Student: The target is DNA-directed RNA polymerase from Thermoproteus, possibly just one domain of it: MQFKEKVEDIRNLEGSLKRILLSGDAEADLEIPLDLLNLNMNKNDVIIINIDKNKDENYKNKYDIYMWGILYSKNNNISYISIGGLIFKIKIDLLYNVGDKLYIGIKFSS

The starting binder is a nanobody, numbered sequentially along its chain: QVQLQESGGGLVAAGGSLRLSCAASGNNYKFSTMGWYRQAPGKERELVASINYRGITNYADSVKGRFTISRDNAKNTVYLAMASLKPEDTAVYYCAAVDINFLSGDGSDEDDYDYWGQGTQVTVSS

Backbone model:
Amino acid sequence: MQFKEKVEDIRNLEGSLKRILLSGDAEADLEIPLDLLNLNMNKNDVIIINIDKNKDENYKNKYDIYMWGILYSKNNNISYISIGGLIFKIKIDLLYNVGDKLYIGIKFSS
Amino acid sequence: QVQLQESGGGLVAAGGSLRLSCAASGNNYKFSTMGWYRQAPGKERELVASINYRGITNYADSVKGRFTISRDNAKNTVYLAMASLKPEDTAVYYCAAVDINFLSGDGSDEDDYDYWGQGTQVTVSS
């Protein structure tokens, strides 16, 4: 599944983490260590998020950030993914099962 | 290219201790997760321990309380302190690492690791 998203806000969290608030194809909330990745993301940037059950072995050529997590909860058309303790929340039913391992790729569109 | 090099293996008596080290060669490499795997004769390779960039660890049940993983991010080095060694710990121990651009979950999936060392033999005699 692929989502086109706009960065609405970037908030600091402890431990060099950022909380990224997204709108577009679905409202979303993503915790990532932007400073560690040496990535420059700004408000109003457009990103593409890809979610799949299968690892893309060519991820280094396709994505600026690649991750995997566990879909640990679905409530009221909201899906929650834990990425090694980082939370990715997206306001859509991803049509996967709770407990599924999901791969997430992010590409900056600018 | 990244090269992982293990050291600290050898022969040790049961109940003894060893400390494995694994250093990455090359400039400016960063890793999201580093880990240790082992393969005993006639067995499949298995996770021993992993540690991510946040310091979150994962251990095989068979080594919990006896082994400790740690990392030095400034040196791109991962360590495995092994205590109370048993003959069943005899194996080739492999260092492995995941590229920083891949934020792996708990480090338990062998297929997530991009880089592997040559392995170092640990032999625990009774």
């Amino acid at each position: 599944m692929q989502f086109k998203e706009k960065v609405e806000d970037i908030r600091n969290l402890e431990g060099s983490l950022k909380r990224i608030l997204l709108s577009g194809d679905a409202e979303a909330d993503l915790e990532i260590p932007l400073d560690l990745l040496n990535l420059n993301m700004n408000k109003n940037d457009v990103i593409i998020i890809n979610i799949d059950k299968n690892k893309d072995e060519n991820y280094k050529n396709k994505y600026d950030i690649y991750m995997w997590g566990i879909l640990y909860s679905k409530n009221n058309n909201i899906s929650y993914i834990s990425i090694g303790g980082l939370i990715f929340k997206i306001k859509i039913d991803l049509l996967y099962n709770v407990g599924d391992k999901l791969y997430i790729g992010i590409k900056f569109s600018s | 290219q990244v090269q992982l090099q293990e050291s600290g293996g050898g022969l040790v008596a049961a109940g003894g201790s060893l400390r494995l080290s694994c250093a990455a060669s090359g400039n400016n490499y960063k890793f999201s997760t580093m880990g240790w795997y082992r393969q005993a004769p006639g067995k499949e390779r298995e996770l021993v321990a992993s540690i991510n960039y946040r310091g979150i660890t994962n251990y095989a049940d068979s080594v919990k309380g006896r082994f400790t993983i740690s990392r030095d991010n400034a040196k791109n080095t991962v360590y495995l302190a092994m205590a109370s060694l048993k003959p069943e710990d005899t194996a080739v121990y492999y260092c492995a690492a995941v590229d920083i651009n891949f934020l792996s979950g708990d480090g338990s999936d062998e297929d997530d690791y991009d880089y592997w060392g040559q392995g170092t033999q640990v032999t625990v005699s009774s």

Tutor: Every structure and every effect on binding here comes from computation, not experiment.

Student: In the first trial, does lysine in place of the binder's Phe102 bind less or more avidly?

Tutor: Far less avidly, the prediction says. Phe102, in CDR3, nestles among the target's Lys55, Tyr59, Tyr66, Met67, Trp68 and Tyr103. With lysine, no reliable binding position emerges, probably because a charge suits this largely aromatic pocket poorly.

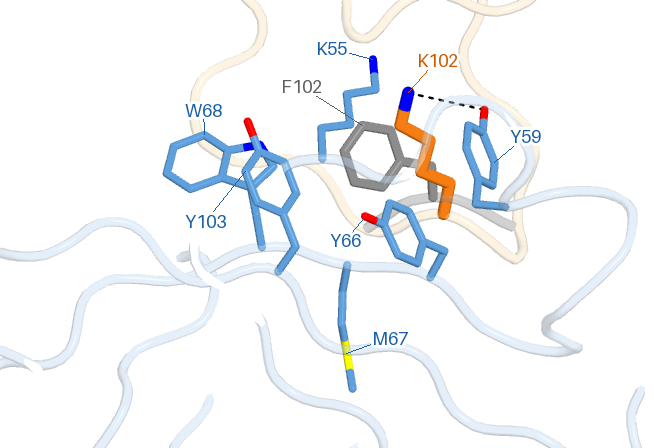
Lysine in place of Phe102 near target Tyr59, Tyr66 and Trp68, with the old side chain gray, the new one orange and target residues blue. Only one of the repeated predictions is pictured each time, with dashes for its possible hydrogen bonds; the text counts only contacts that most of the models share.

Student: Can I order tryptophan in place of Asp112 without worrying about losing binding?

Tutor: Yes, predicted binding holds steady. Asp112 in CDR3 hydrogen-bonds to target Trp68 and forms a salt bridge with Lys101. Tryptophan instead lies against Lys55, Tyr66, Met67, Trp68 and Tyr103, while the binder's Phe102 loses some contact. The changes seem to cancel, and the starting design remains the baseline.

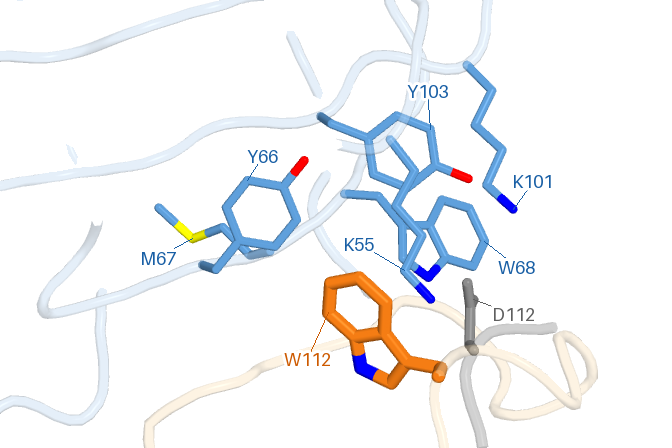
Tryptophan in place of Asp112, with target Lys55, Trp68 and Lys101.

Student: Does alanine in place of Ser108 cost us anything?

Tutor: No, it gains predicted binding and becomes the baseline. Neither residue keeps steady contact with the target from this CDR3 position. Elsewhere, the binder's Arg54 gains a hydrogen bond to the backbone of target Gly84, while several polar contacts disappear, so the contacts don't clearly explain the gain.

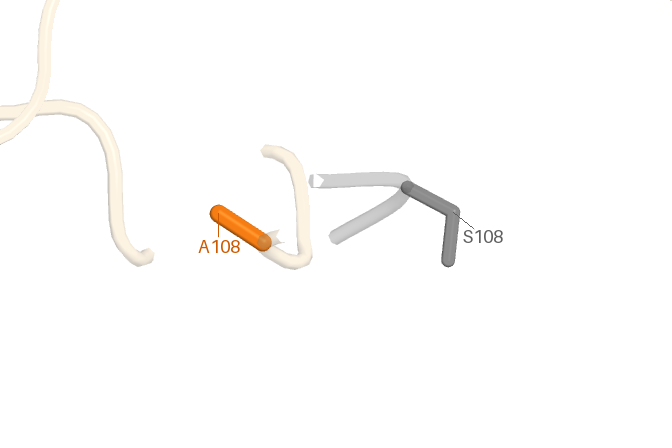
Alanine in place of Ser108, with the old binder laid onto the new pose and no target residue close enough to draw.

Student: How would you describe the impact of tyrosine in place of Arg54 with leucine in place of Ile100?

Tutor: Strongly negative, most likely. In the baseline, Arg54 in CDR2 bonds to target Gly84 and rests on Leu86, while Ile100 in CDR3 meets the helical Leu36 and Leu37. The variant cannot be placed with confidence, and either replacement could be responsible.

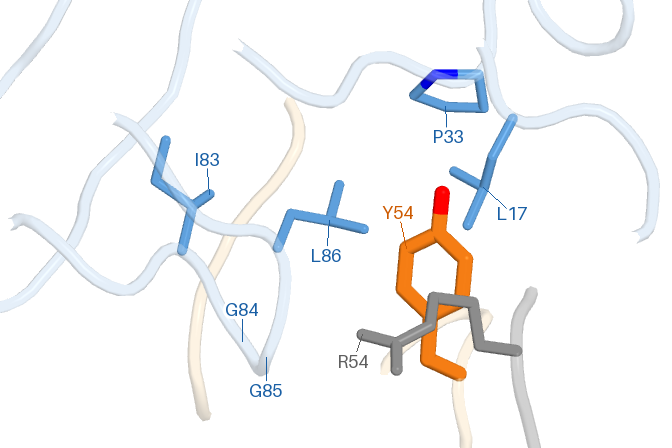
Tyrosine in place of Arg54, with target Gly84, Gly85 and Leu86.

Student: Is binding less or more avid with proline in place of Leu103, threonine in place of Asp112 and serine in place of Asp114?

Tutor: Much less avid in the model, which finds no convincing arrangement. Leu103 makes backbone hydrogen bonds with Tyr66 and Trp68 on a target strand, and proline lacks the amide hydrogen such pairing uses. The aspartates' salt bridges to target Lys55 and Lys60 also go, so the blame may be shared.

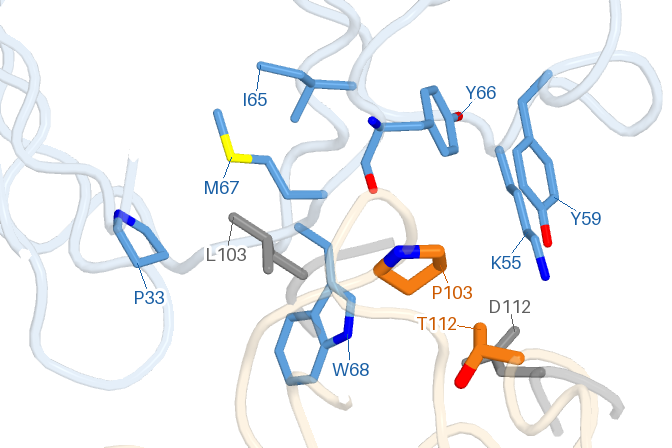
Proline in place of Leu103 and threonine in place of Asp112, with target Lys55, Tyr66 and Trp68.

Student: Can I safely order methionine in place of Asn101 with glycine in place of Ser104?

Tutor: Yes, binding is expected to improve, and this becomes the baseline. Methionine keeps the asparagine's backbone bond to target Tyr66 and adds packing against Tyr59, Lys60 and Asp64. Glycine only grazes target Trp68, where serine rested, and the binder's Ala108 now settles against that ring. Methionine's long, nonpolar side chain plausibly helps, but neither replacement is tested alone.

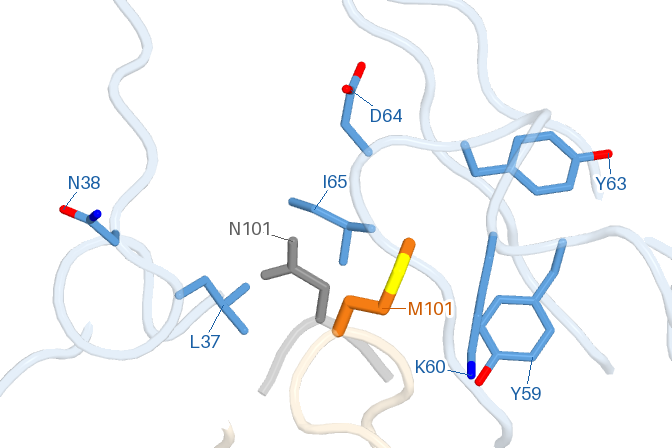
Methionine in place of Asn101, with target Tyr59, Lys60 and Asp64.

Student: Is there a cost to leucine in place of Arg54, tyrosine in place of Phe102 and proline in place of Asp109?

Tutor: Yes, much predicted binding is lost. Leucine meets target Leu86 but cannot make arginine's bond to Gly84. Tyrosine loses target Lys55, Met67 and Tyr103, and proline gives up the salt bridge to Lys101. The binder's Met101 also loses its packing, so the damage looks widespread.

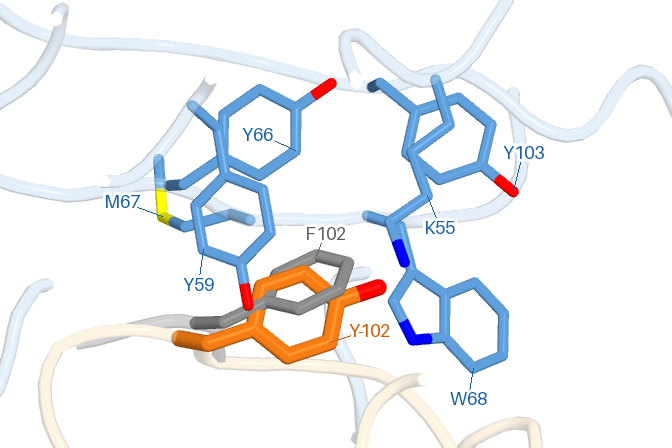
Tyrosine in place of Phe102, with target Tyr59, Tyr66 and Trp68.

Student: What is the impact of leucine in place of Arg54 alone?

Tutor: Negative, most likely. The hydrogen bond to target Gly84 disappears, and leucine finds no lasting contact. This loop backbone seems to favor a long side chain that can donate a hydrogen bond.

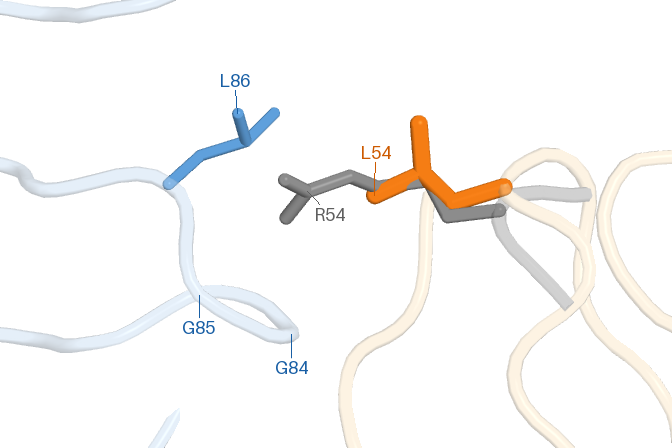
Leucine in place of Arg54, with target Gly84, Gly85 and Leu86.

Student: Do leucine in place of Ile56, isoleucine in place of Val98 and tyrosine in place of Gly107 bind less or more avidly than the baseline?

Tutor: More avidly, by prediction, and all three carry forward. Leu56 in CDR2 now rests on target Gly84, and Ile98 in CDR3 on Trp68, where their predecessors only brushed. Tyr107 keeps glycine's backbone hydrogen bond to target Lys101. Better filling of small gaps may explain the gain, though no single replacement can be credited.

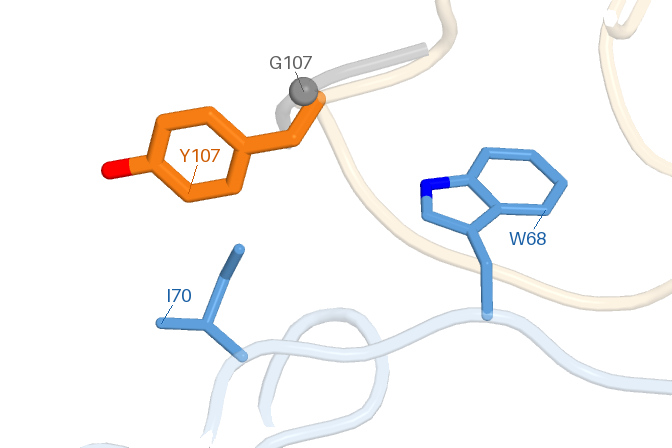
Tyrosine in place of Gly107, with target Trp68 and Ile70.

Student: Can I order leucine in place of Arg54, tyrosine in place of Phe102 and glycine in place of Tyr107 without losing binding?

Tutor: No, predicted binding drops sharply. The bonds to target Gly84 and Lys101 from these positions vanish, and both residue 102 and the binder's Asp112 lose contact with target Tyr103. Glycine bonded to Lys101 in an earlier baseline, so that loss may reflect a shifted loop.

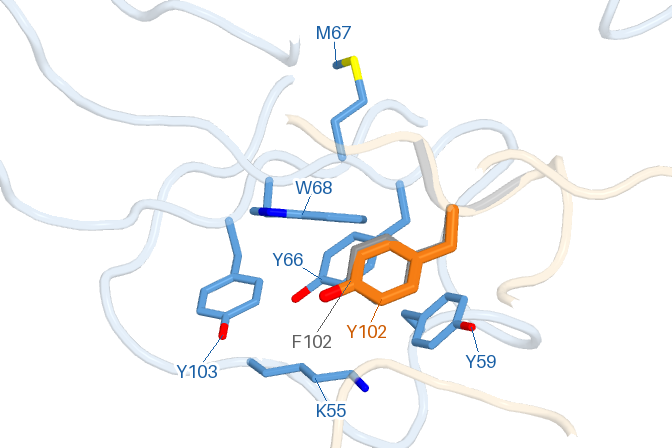
Tyrosine in place of Phe102, with target Met67, Trp68 and Tyr103.

Student: Do serine in place of Thr33, phenylalanine in place of Leu56 and valine in place of Tyr115 cost us anything?

Tutor: Yes, the computed loss is large. Thr33 in CDR1 skims target Trp68, Leu56 sits on Gly84, and Tyr115 in CDR3 hydrogen-bonds to Lys60. None of the new residues holds a steady contact. Valine cannot supply tyrosine's hydroxyl, and phenylalanine may fit the loop poorly, but their effects aren't separated.

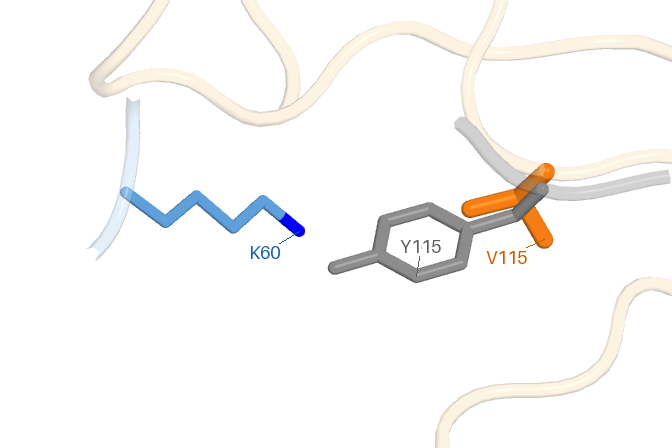
Valine in place of Tyr115, with target Lys60.

Student: How would you describe glutamate in place of Arg54, leucine in place of Phe102 and tryptophan in place of Tyr107?

Tutor: Very negative, most likely. Glutamate loses target Gly84 and Leu86, as might be expected of a side chain that cannot donate arginine's bond. The smaller leucine misses target Lys55 and Tyr103, suggesting an underfilled pocket. Tryptophan's backbone bond goes to Trp68 instead of Lys101.

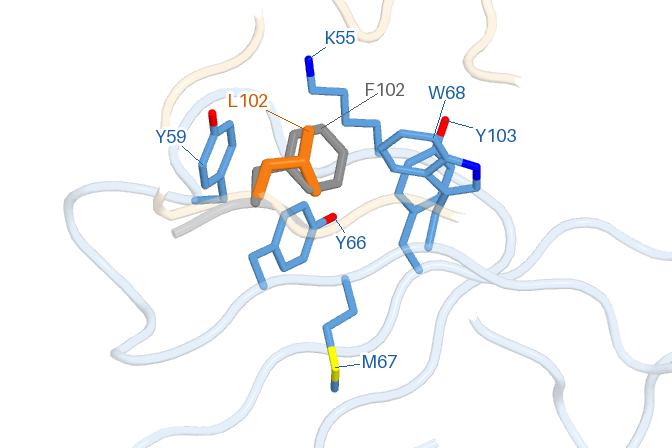
Leucine in place of Phe102, with target Lys55, Trp68 and Tyr103.

Student: Is binding less or more avid with lysine in place of Ile100, serine in place of Gly104 and phenylalanine in place of Asp112?

Tutor: Far less avid, as modelled. Lysine trades target Leu36 for Leu37, bringing charge to a greasy patch, and serine, like glycine, makes only glancing contact. Phenylalanine swaps polar bonds to target Lys101 and Tyr103 for packing on Lys55, Trp68 and Tyr103. Tryptophan was tolerated at 112 earlier, so I suspect the lysine, without proof.

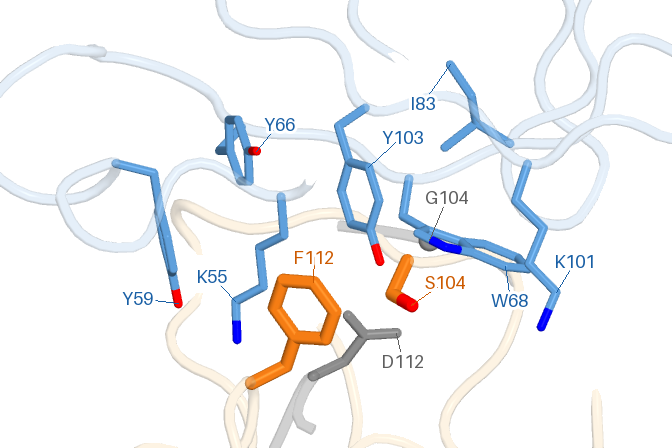
Phenylalanine in place of Asp112 and serine in place of Gly104, with target Trp68, Lys101 and Tyr103.

Student: Can I order tryptophan in place of Tyr53, lysine in place of Asp99 and tyrosine in place of Phe102 without worry?

Tutor: No, binding likely drops steeply. In CDR2, tryptophan keeps target Leu36 but loses Pro33. Lysine abandons the aspartate's contact with target Lys60, perhaps through charge repulsion. Tyr102 retains only target Tyr59 and Tyr66, and the binder's Leu103 loses its backbone bond to Trp68.

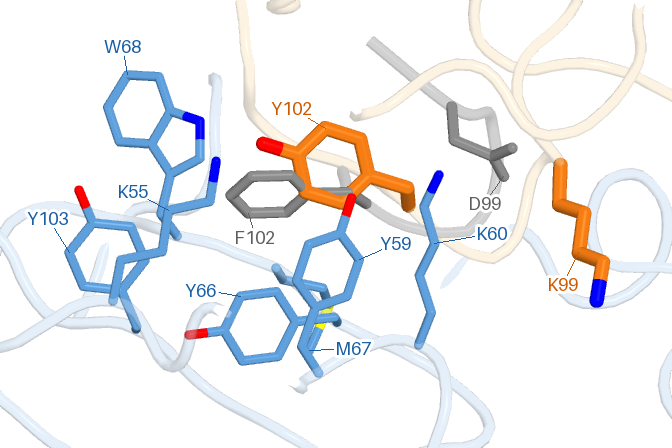
Tyrosine in place of Phe102 and lysine in place of Asp99, with target Tyr59, Lys60 and Tyr66.

Student: Does leucine in place of Arg54 with just tyrosine in place of Phe102 cost us binding?

Tutor: Yes, a great deal, by prediction. The bond to target Gly84 goes, and residue 102 and the binder's Asp112 again lose target Tyr103. Leucine alone hurt less, albeit on an earlier baseline, which suggests that tyrosine's added hydroxyl also sits badly in the pocket.

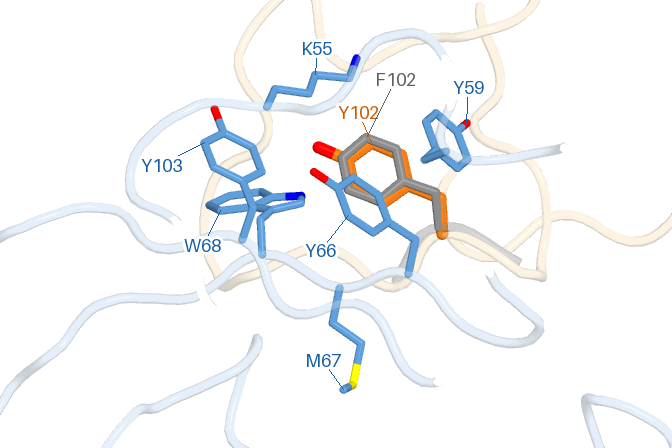
Tyrosine in place of Phe102, with target Tyr66, Trp68 and Tyr103.

Student: What is the impact of phenylalanine in place of Ile100, methionine in place of Phe102 and glutamine in place of Asp114?

Tutor: Heavily negative, most likely. Yet phenylalanine covers target Leu36 and Leu37, glutamine keeps the hydrogen bond to Tyr59, and methionine loses only Met67. The binder's Met101 also slips off target Tyr59. These small changes hardly explain the drop, though a flexible chain may fill the pocket less well than a flat ring.

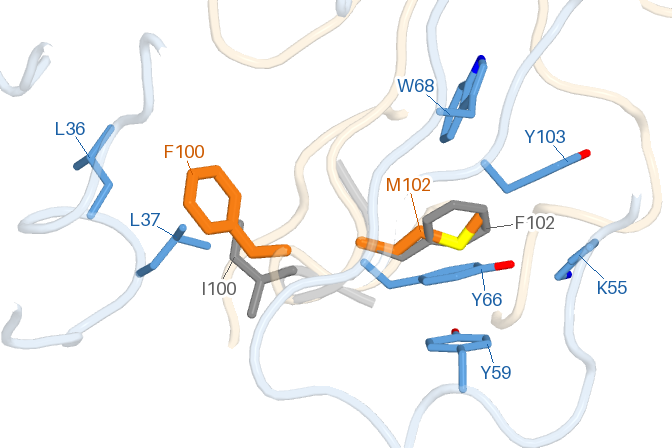
Methionine in place of Phe102 and phenylalanine in place of Ile100, with target Leu36, Tyr66 and Trp68.

Student: Which design comes out best overall?

Tutor: The baseline carrying Leu56, Ile98, Met101, Gly104, Tyr107 and Ala108. It is predicted to bind far better than the start, with moderate confidence in the interface: QVQLQESGGGLVAAGGSLRLSCAASGNNYKFSTMGWYRQAPGKERELVASINYRGLTNYADSVKGRFTISRDNAKNTVYLAMASLKPEDTAVYYCAAIDIMFLGGDYADEDDYDYWGQGTQVTVSS

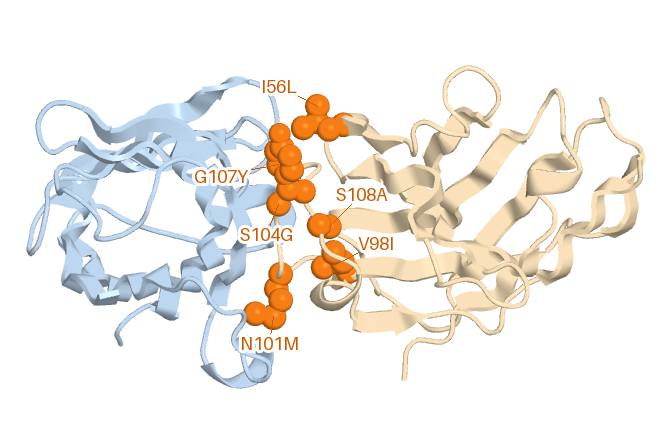
The whole final complex, with the target pale blue, the binder pale orange and side chains that differ from the start as orange spheres.

Student: So what does this target want from a binder?

Tutor: The predictions favor a CDR3 that pairs its backbone, through positions 101 and 103, with the target's Tyr66 and Trp68, and puts phenylalanine at 102 into the aromatic pocket. Around that, they favor nonpolar packing: the binder's Met101 on target Tyr59 and Lys60, Ile98 and Ala108 on Trp68, Ile100 and Tyr53 on Leu36, and Leu56 on Gly84. Several of these arrived in groups, so their individual worth is uncertain.

They also favor arginine at 54 for the target's Gly84 backbone, aspartates at 99, 109 and 112 facing its lysines, and tyrosine at 115 for Lys60, although 112 tolerates tryptophan. The clearest things to avoid are lysine at 102 and leucine at 54. On evidence from combined replacements, the predictions also disfavor tyrosine, leucine or methionine at 102, proline at 103, and lysine at 99 or 100.